Researcher: The target is a DUF2218 domain-containing protein from Phenylobacterium sp.

Target sequence: MRSSSTIVTDHSHLYMAQLCHHFVDGAVAVLRDREGRIAFEAGEVYLRSSPVTLMILAQAPEPEALSVLEQTVEDQLRRLAEREPDLDVEWRRAPQPVDARP

Starting nanobody: QVQLVETGGGLVQAGGSLRLSCAASGNIEDFDSLGWYRQAPGKQRELVAAITFGGSTKYADSVQGRFTISRDNAKNAVYLQMNSLTPEDTAVYFCNAEGFSPAASFGIDAYWGQGTQVTVSS

Backbone model:
């Protein structure tokens, strides 16, 4: 199951780096240029920054695990973004790819 | 494979208005970000406006209050309304769409149109 959020912010690169560093224990597989990845026990989180947006993708096997990822990342982002308390963080769920089961 | 086609460019006098349209071959609701960029002669491509799937918008300081980005999901199109144009707005305007890849591998798919010329005469 997948869920995504795209946040408008001028601090996208900083927030991405801080999120990747905060979620410790070697879960960060790639933090290069404008992309990052955080591997949690419950699932995975991918990040992309541009000068004006932070794009976040959460992926987990079940709805409750996905909700935990969404909340975990959002809560930490809001702590990091103390100067932007009104960030618009909205998640949308996407269906699994139809042909993902060979 | 998504194709983006810009229309609506042309020559306009200073103080005038233009509306750019971007038609997409794929569903624009599948993108996480849609936007307009521009490139003037001798300059780097710059953001003009962006809109997220959730409806949040961002504008370059130079166009704030004069330009409005919008989308119409039913027509599968993105628009840029440009008012109070000045010669400094003369550029090629590009439509952009970005989103997480639907494939099993994670990544960003990014698509660009070929651009439409906007020329503002004094």
């Amino acid at each position: 199951m997948r869920s995504s959020s795209t946040i408008v912010t001028d601090h996208s690169h900083l927030y991405m780096a801080q999120l990747c560093h905060h979620f410790v224990d070697g879960a960060v597989a790639v933090l290069r240029d404008r992309e990052g990845r955080i591997a949690f026990e419950a699932g995975e989180v991918y990040l992309r920054s541009s000068p004006v947006t932070l794009m976040i993708l959460a992926q987990a096997p079940e709805p409750e695990a996905l909700s935990v990822l969404e909340q975990t990342v959002e809560d930490q982002l809001r702590r990091l973004a103390e100067r932007e308390p009104d960030l618009d963080v909205e998640w949308r769920r996407a269906p699994q790819p139809v042909d993902a089961r060979p | 494979q998504v194709q983006l086609v810009e229309t609506g460019g042309g020559l306009v006098q200073a103080g005038g208005s233009l509306r750019l349209s971007c038609a997409a071959s794929g569903n624009i609701e599948d993108f996480d970000s849609l936007g307009w960029y521009r490139q003037a002669p001798g300059k780097q491509r710059e953001l003009v406006a962006a809109i997220t799937f959730g409806g949040s918008t961002k504008y370059a300081d130079s166009v704030q209050g004069r330009f409005t980005i919008s989308r119409d999901n039913a027509k599968n199109a993105v628009y840029l309304q440009m008012n109070s144009l000045t010669p400094e707005d003369t550029a090629v305007y590009f439509c952009n769409a970005e989103g997480f890849s639907p494939a099993a591998s994670f990544g960003i798919d990014a698509y660009w149109g070929q651009g439409t010329q906007v020329t503002v005469s004094s």

Modeller: All structures and outcomes here are computed predictions, with no experimental check.

Researcher: What does F100W do in the binder's CDR3, numbering sequentially along each chain?

Modeller: It is expected to help greatly, and becomes the template. Phe100 lies against the target's Ser4, Met55, Ile56 and Leu57. Tryptophan gives up Ser4 but keeps the rest and reaches Tyr46, Leu47 and Arg48. Its larger ring probably covers this partly hydrophobic strand surface more fully.

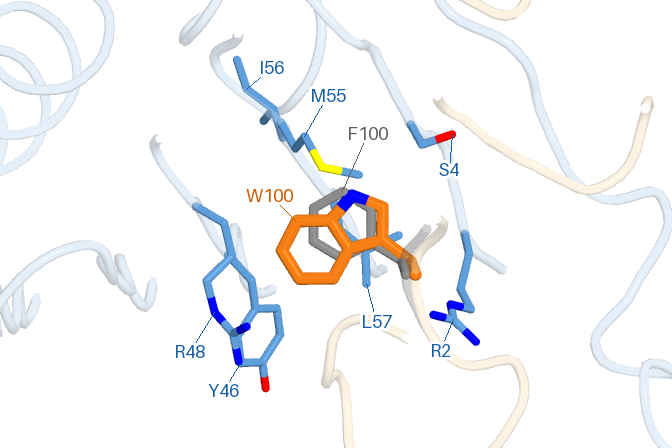
F100W near target Tyr46, Arg48, Met55 and Leu57, with the old side chain gray, the new one orange and target residues blue. Throughout, dashed lines are the polar contacts of just the one model drawn; the text counts only contacts that most of the models share.

Researcher: And F53H, in CDR2?

Modeller: No real change is expected, so the template stays. Both rings rest against target Arg92, and histidine adds a hydrogen bond to it. Binder Phe106 also gains a backbone hydrogen bond to target Arg48, without a net benefit.

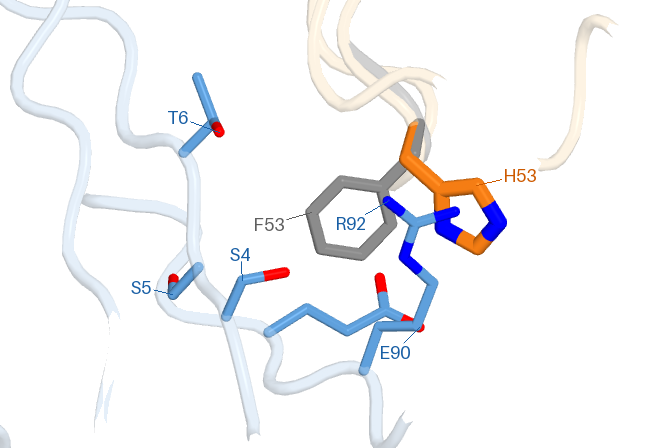
F53H beside target Ser4, Thr6 and Arg92.

Researcher: What about I108R, in CDR3?

Modeller: That is expected to hurt badly, and is dropped. Arginine still touches target Arg48 and Met55, as isoleucine does, but brings a positive charge close to Arg48. Repulsion may be what disturbs the loop: binder Phe106 leaves target Leu57 and Gln59 and meets Arg37.

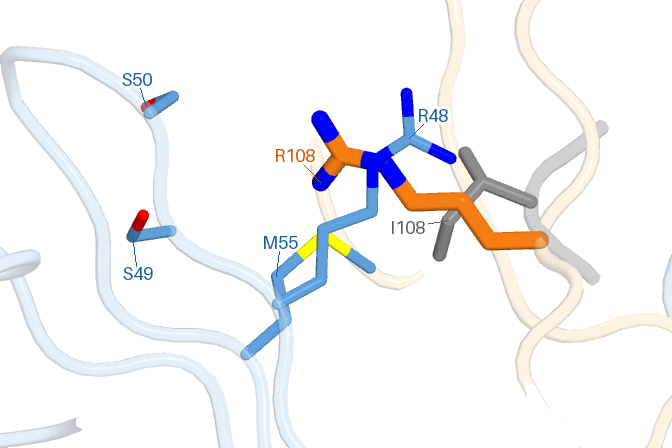
I108R with target Arg48 and Met55.

Researcher: And I108V at the same position?

Modeller: This mutant should perform like the template, which keeps Ile108. Valine preserves the packing against target Arg48 and Met55, suggesting that a slightly smaller branched hydrophobic side chain is enough.

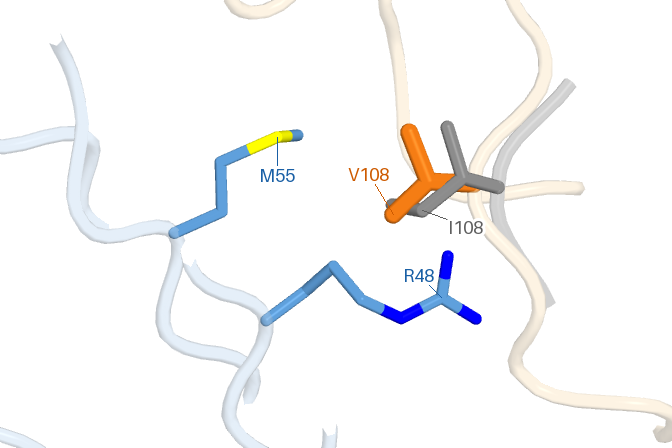
I108V with target Arg48 and Met55.

Researcher: How does F31N fare in CDR1?

Modeller: It is expected to hurt a great deal, so Phe31 stays. Phenylalanine's backbone hydrogen-bonds to target Arg92, whereas asparagine only grazes that residue. The binder shifts, its Glu29 loses a backbone bond to Arg92, and its Trp100 loses target Leu47 and Ile56. The hydrophobic side chain may help hold CDR1 in shape.

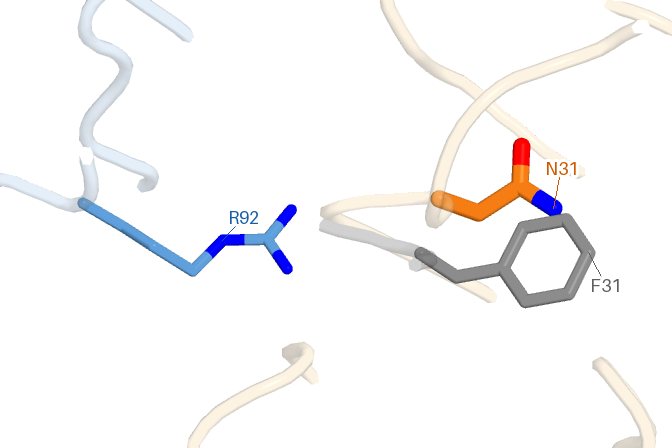
F31N near target Arg92.

Researcher: What happens with S56K in CDR2?

Modeller: The mutation is expected to hurt, and is left out. Serine touches target Val8 and hydrogen-bonds to Asp88. Lysine keeps Val8 and forms a salt bridge with Asp88, while binder Phe106 loses target Leu57. The local contacts don't explain the setback, though a salt bridge need not repay the cost of desolvating and immobilizing a long side chain.

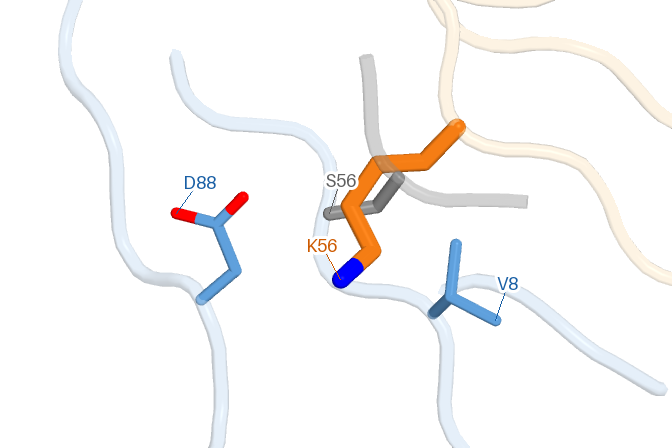
S56K beside target Val8 and Asp88.

Researcher: And F106P, in CDR3?

Modeller: Proline is expected to help, and this mutant becomes the template, carrying Trp100 and Pro106. Like phenylalanine, it sits against target Tyr46, Leu57 and Gln59, and binder Ala104 gains a backbone hydrogen bond to Gln59. Proline restricts the backbone, so it may steady the loop in a shape that fits.

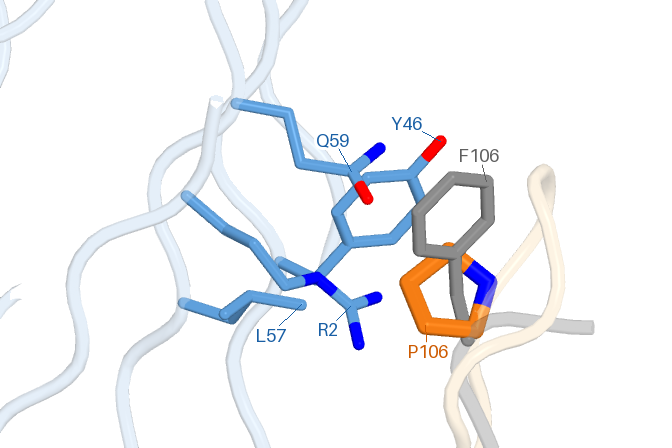
F106P against target Tyr46, Leu57 and Gln59.

Researcher: What does the neighboring G107E do?

Modeller: It is expected to make little difference, and is not kept. Neither glycine nor glutamate makes lasting contact with the target, so the added charge has no steady partner there.

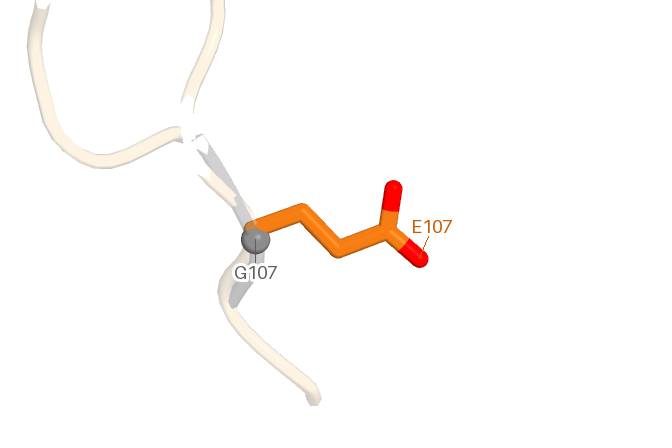
G107E, with no target residue close enough to be drawn.

Researcher: What about S56R, in CDR2?

Modeller: The expected effect is neutral, so Ser56 remains. Arginine trades serine's Val8 contact and Asp88 hydrogen bond for salt bridges with target Asp88 and Glu90. Binder Asp32 also gains a backbone hydrogen bond to target Thr6. Reaching both acids may offset costs that lysine cannot, but neither positive residue improves on serine.

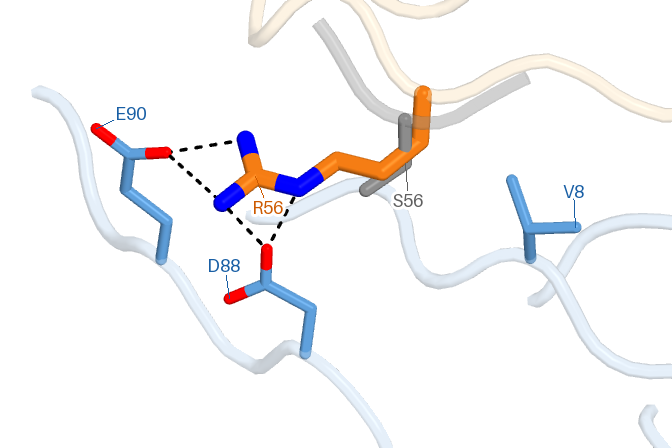
S56R near target Val8, Asp88 and Glu90.

Researcher: And G54N, in the same loop?

Modeller: It should neither help nor hurt, and the template stands. Glycine hardly reaches target Asp88 and Glu90, while asparagine hydrogen-bonds to both. These bonds may simply replace ones the acids would make with water.

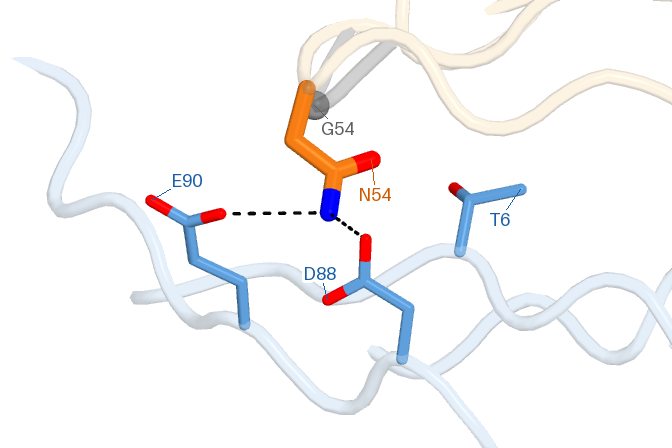
G54N beside target Asp88 and Glu90.

Researcher: How does D32Y turn out in CDR1?

Modeller: It is expected to hurt severely, so Asp32 stays. Aspartate hydrogen-bonds to target Ser4, touches Met55 and forms a salt bridge with Arg92. Tyrosine lies against Thr6 and Met55 but makes neither polar link. Binder Phe31 also loses its bond to Arg92, Phe53 loses target Ser4, and Ile108 loses Met55. Both the missing charge and the added bulk probably contribute.

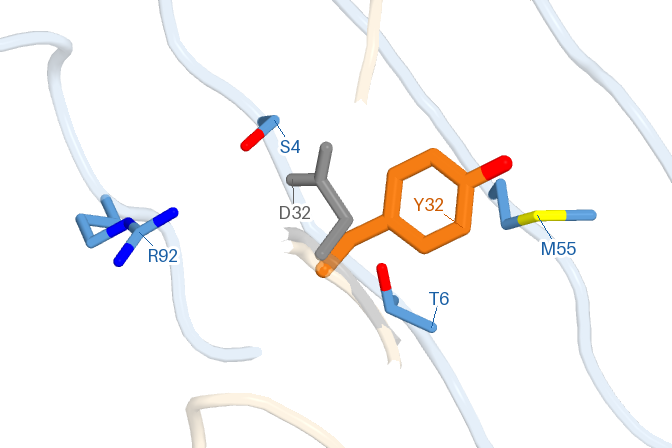
D32Y among target Ser4, Thr6, Met55 and Arg92.

Researcher: What about Y111F, at the end of CDR3?

Modeller: No appreciable effect is expected, and Tyr111 is retained. Neither ring touches the target consistently, so removing the hydroxyl takes little from the interface.

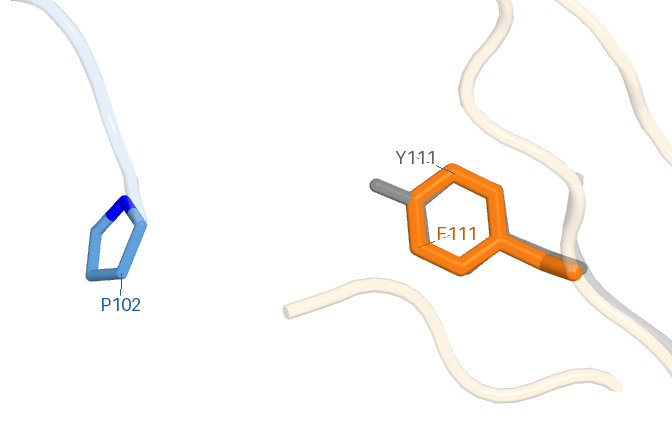
Y111F with the target's Pro102.

Researcher: And E29S, in CDR1?

Modeller: The mutant comes out level with the template and is not adopted. Serine keeps the hydrogen bond that glutamate makes to target Arg92. That bond uses the backbone, which likely explains why the negative charge is dispensable here.

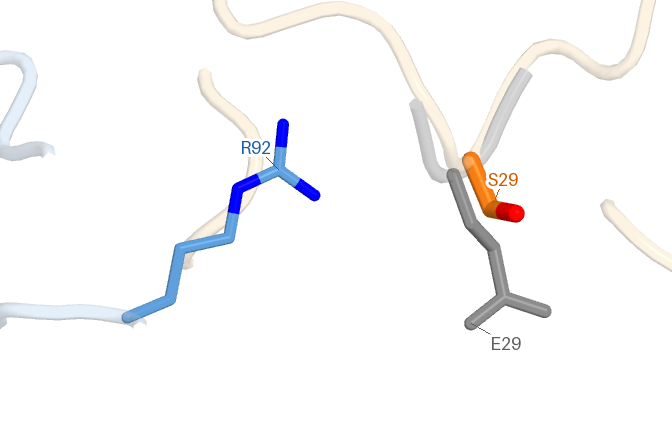
E29S near target Arg92.

Researcher: What does P102I do in the binder's CDR3?

Modeller: It is expected to change little, so proline stays. Either residue only brushes target Arg2. Binder Pro106 gains a backbone hydrogen bond to target Arg48, while it and Ala104 lose their contacts with Gln59. The loop seems able to trade these interactions, so the Gln59 bond may not be essential.

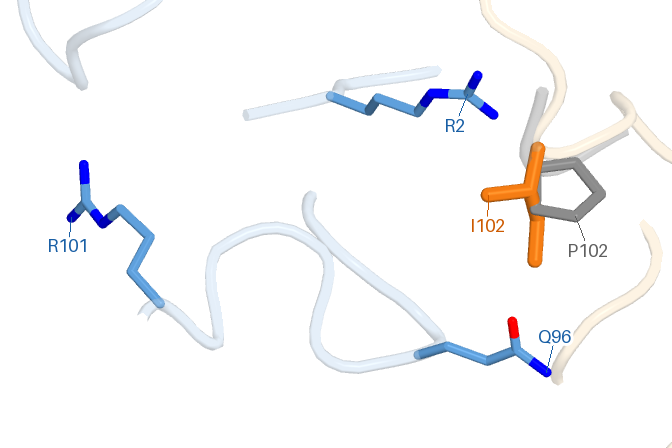
P102I near target Arg2, Gln96 and Arg101.

Researcher: And T57W, in CDR2?

Modeller: Neither gain nor loss is expected, and the template is unchanged. Threonine and tryptophan both just skim target Val8, so the large ring apparently finds no surface to cover.

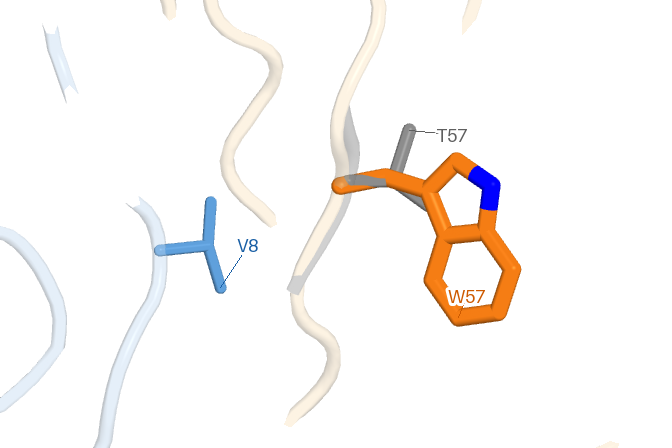
T57W near target Val8.

Researcher: How does I108P fare in CDR3?

Modeller: This mutation is expected to hurt, and is discarded. Proline keeps isoleucine's contact with target Arg48 but exchanges Met55 for Glu35. Binder Glu98 now touches Met55, and Asp32 gains a backbone bond to target Thr6, without making up the loss. Proline may cover Met55 too poorly, or constrain the backbone unfavorably here.

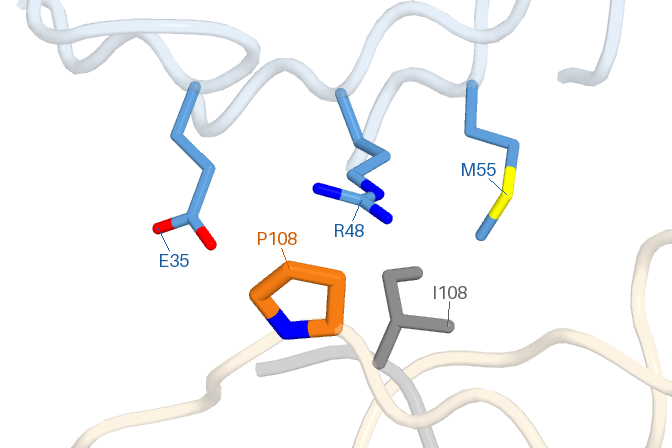
I108P with target Glu35, Arg48 and Met55.

Researcher: What about N27Y, in CDR1?

Modeller: It should leave things much as they are, so Asn27 remains. Asparagine has no stable target contact, and tyrosine only grazes Arg101 near the target's C-terminus, probably too lightly to matter.

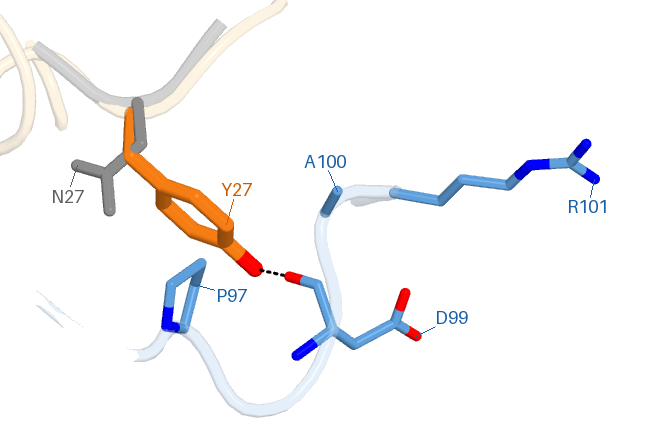
N27Y near target Pro97, Asp99, Ala100 and Arg101.

Researcher: And F31M, in that loop?

Modeller: Methionine is expected to do about as well as phenylalanine, which stays. It preserves the backbone hydrogen bond to target Arg92 that asparagine loses. This suggests that the position needs a sizeable hydrophobic side chain, though not necessarily a ring.

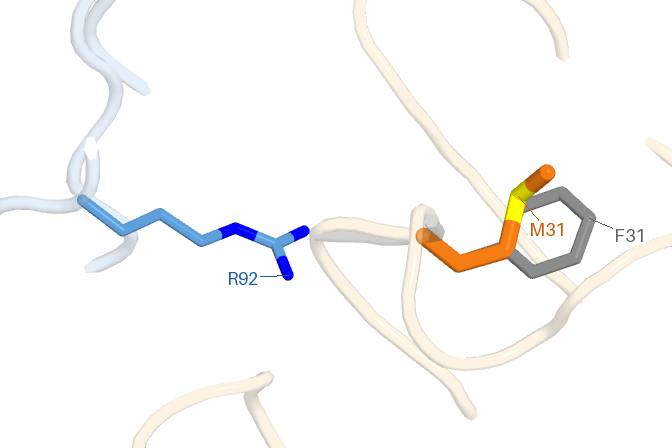
F31M near target Arg92.

Researcher: Which design is best overall?

Modeller: The template with F100W and F106P. It is expected to be far better than the starting nanobody, and its interface is predicted with confidence.

Final sequence: QVQLVETGGGLVQAGGSLRLSCAASGNIEDFDSLGWYRQAPGKQRELVAAITFGGSTKYADSVQGRFTISRDNAKNAVYLQMNSLTPEDTAVYFCNAEGWSPAASPGIDAYWGQGTQVTVSS

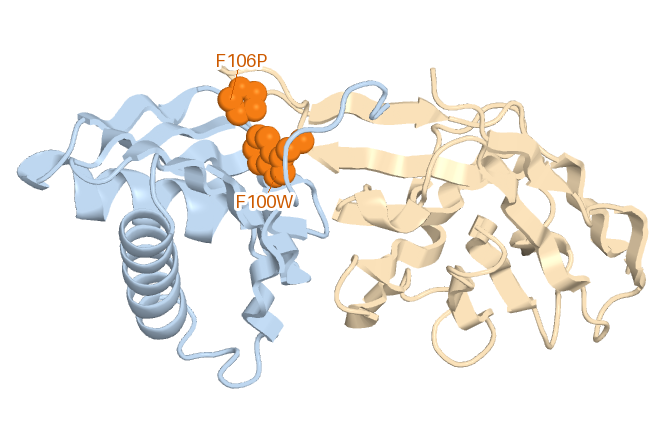
The whole final complex, with the target pale blue, the binder pale orange and the side chains changed by F100W and F106P as orange spheres.

Researcher: What does this target want from a binder?

Modeller: The predictions favor a CDR3 that covers the target's strand surface around Tyr46, Arg48, Met55 and Leu57. That means a large aromatic tryptophan at binder position 100, a compact proline at 106, and isoleucine or valine at 108. In CDR1 they favor the small, acidic Asp32 paired with target Arg92 and Ser4, and phenylalanine or methionine at 31, where the backbone also bonds to Arg92.

In CDR2, serine at 56 suffices beside target Asp88, and phenylalanine or histidine at 53 suits Arg92. Binder Lys58 and Glu98 form modelled salt bridges with target Asp10 and Arg48 respectively, though no mutant tests them.

The predictions argue against arginine or proline at 108, asparagine at 31, tyrosine at 32 and lysine at 56. Extra polar bonds from CDR2, and mutations at positions that hardly meet the target, bring no predicted gain.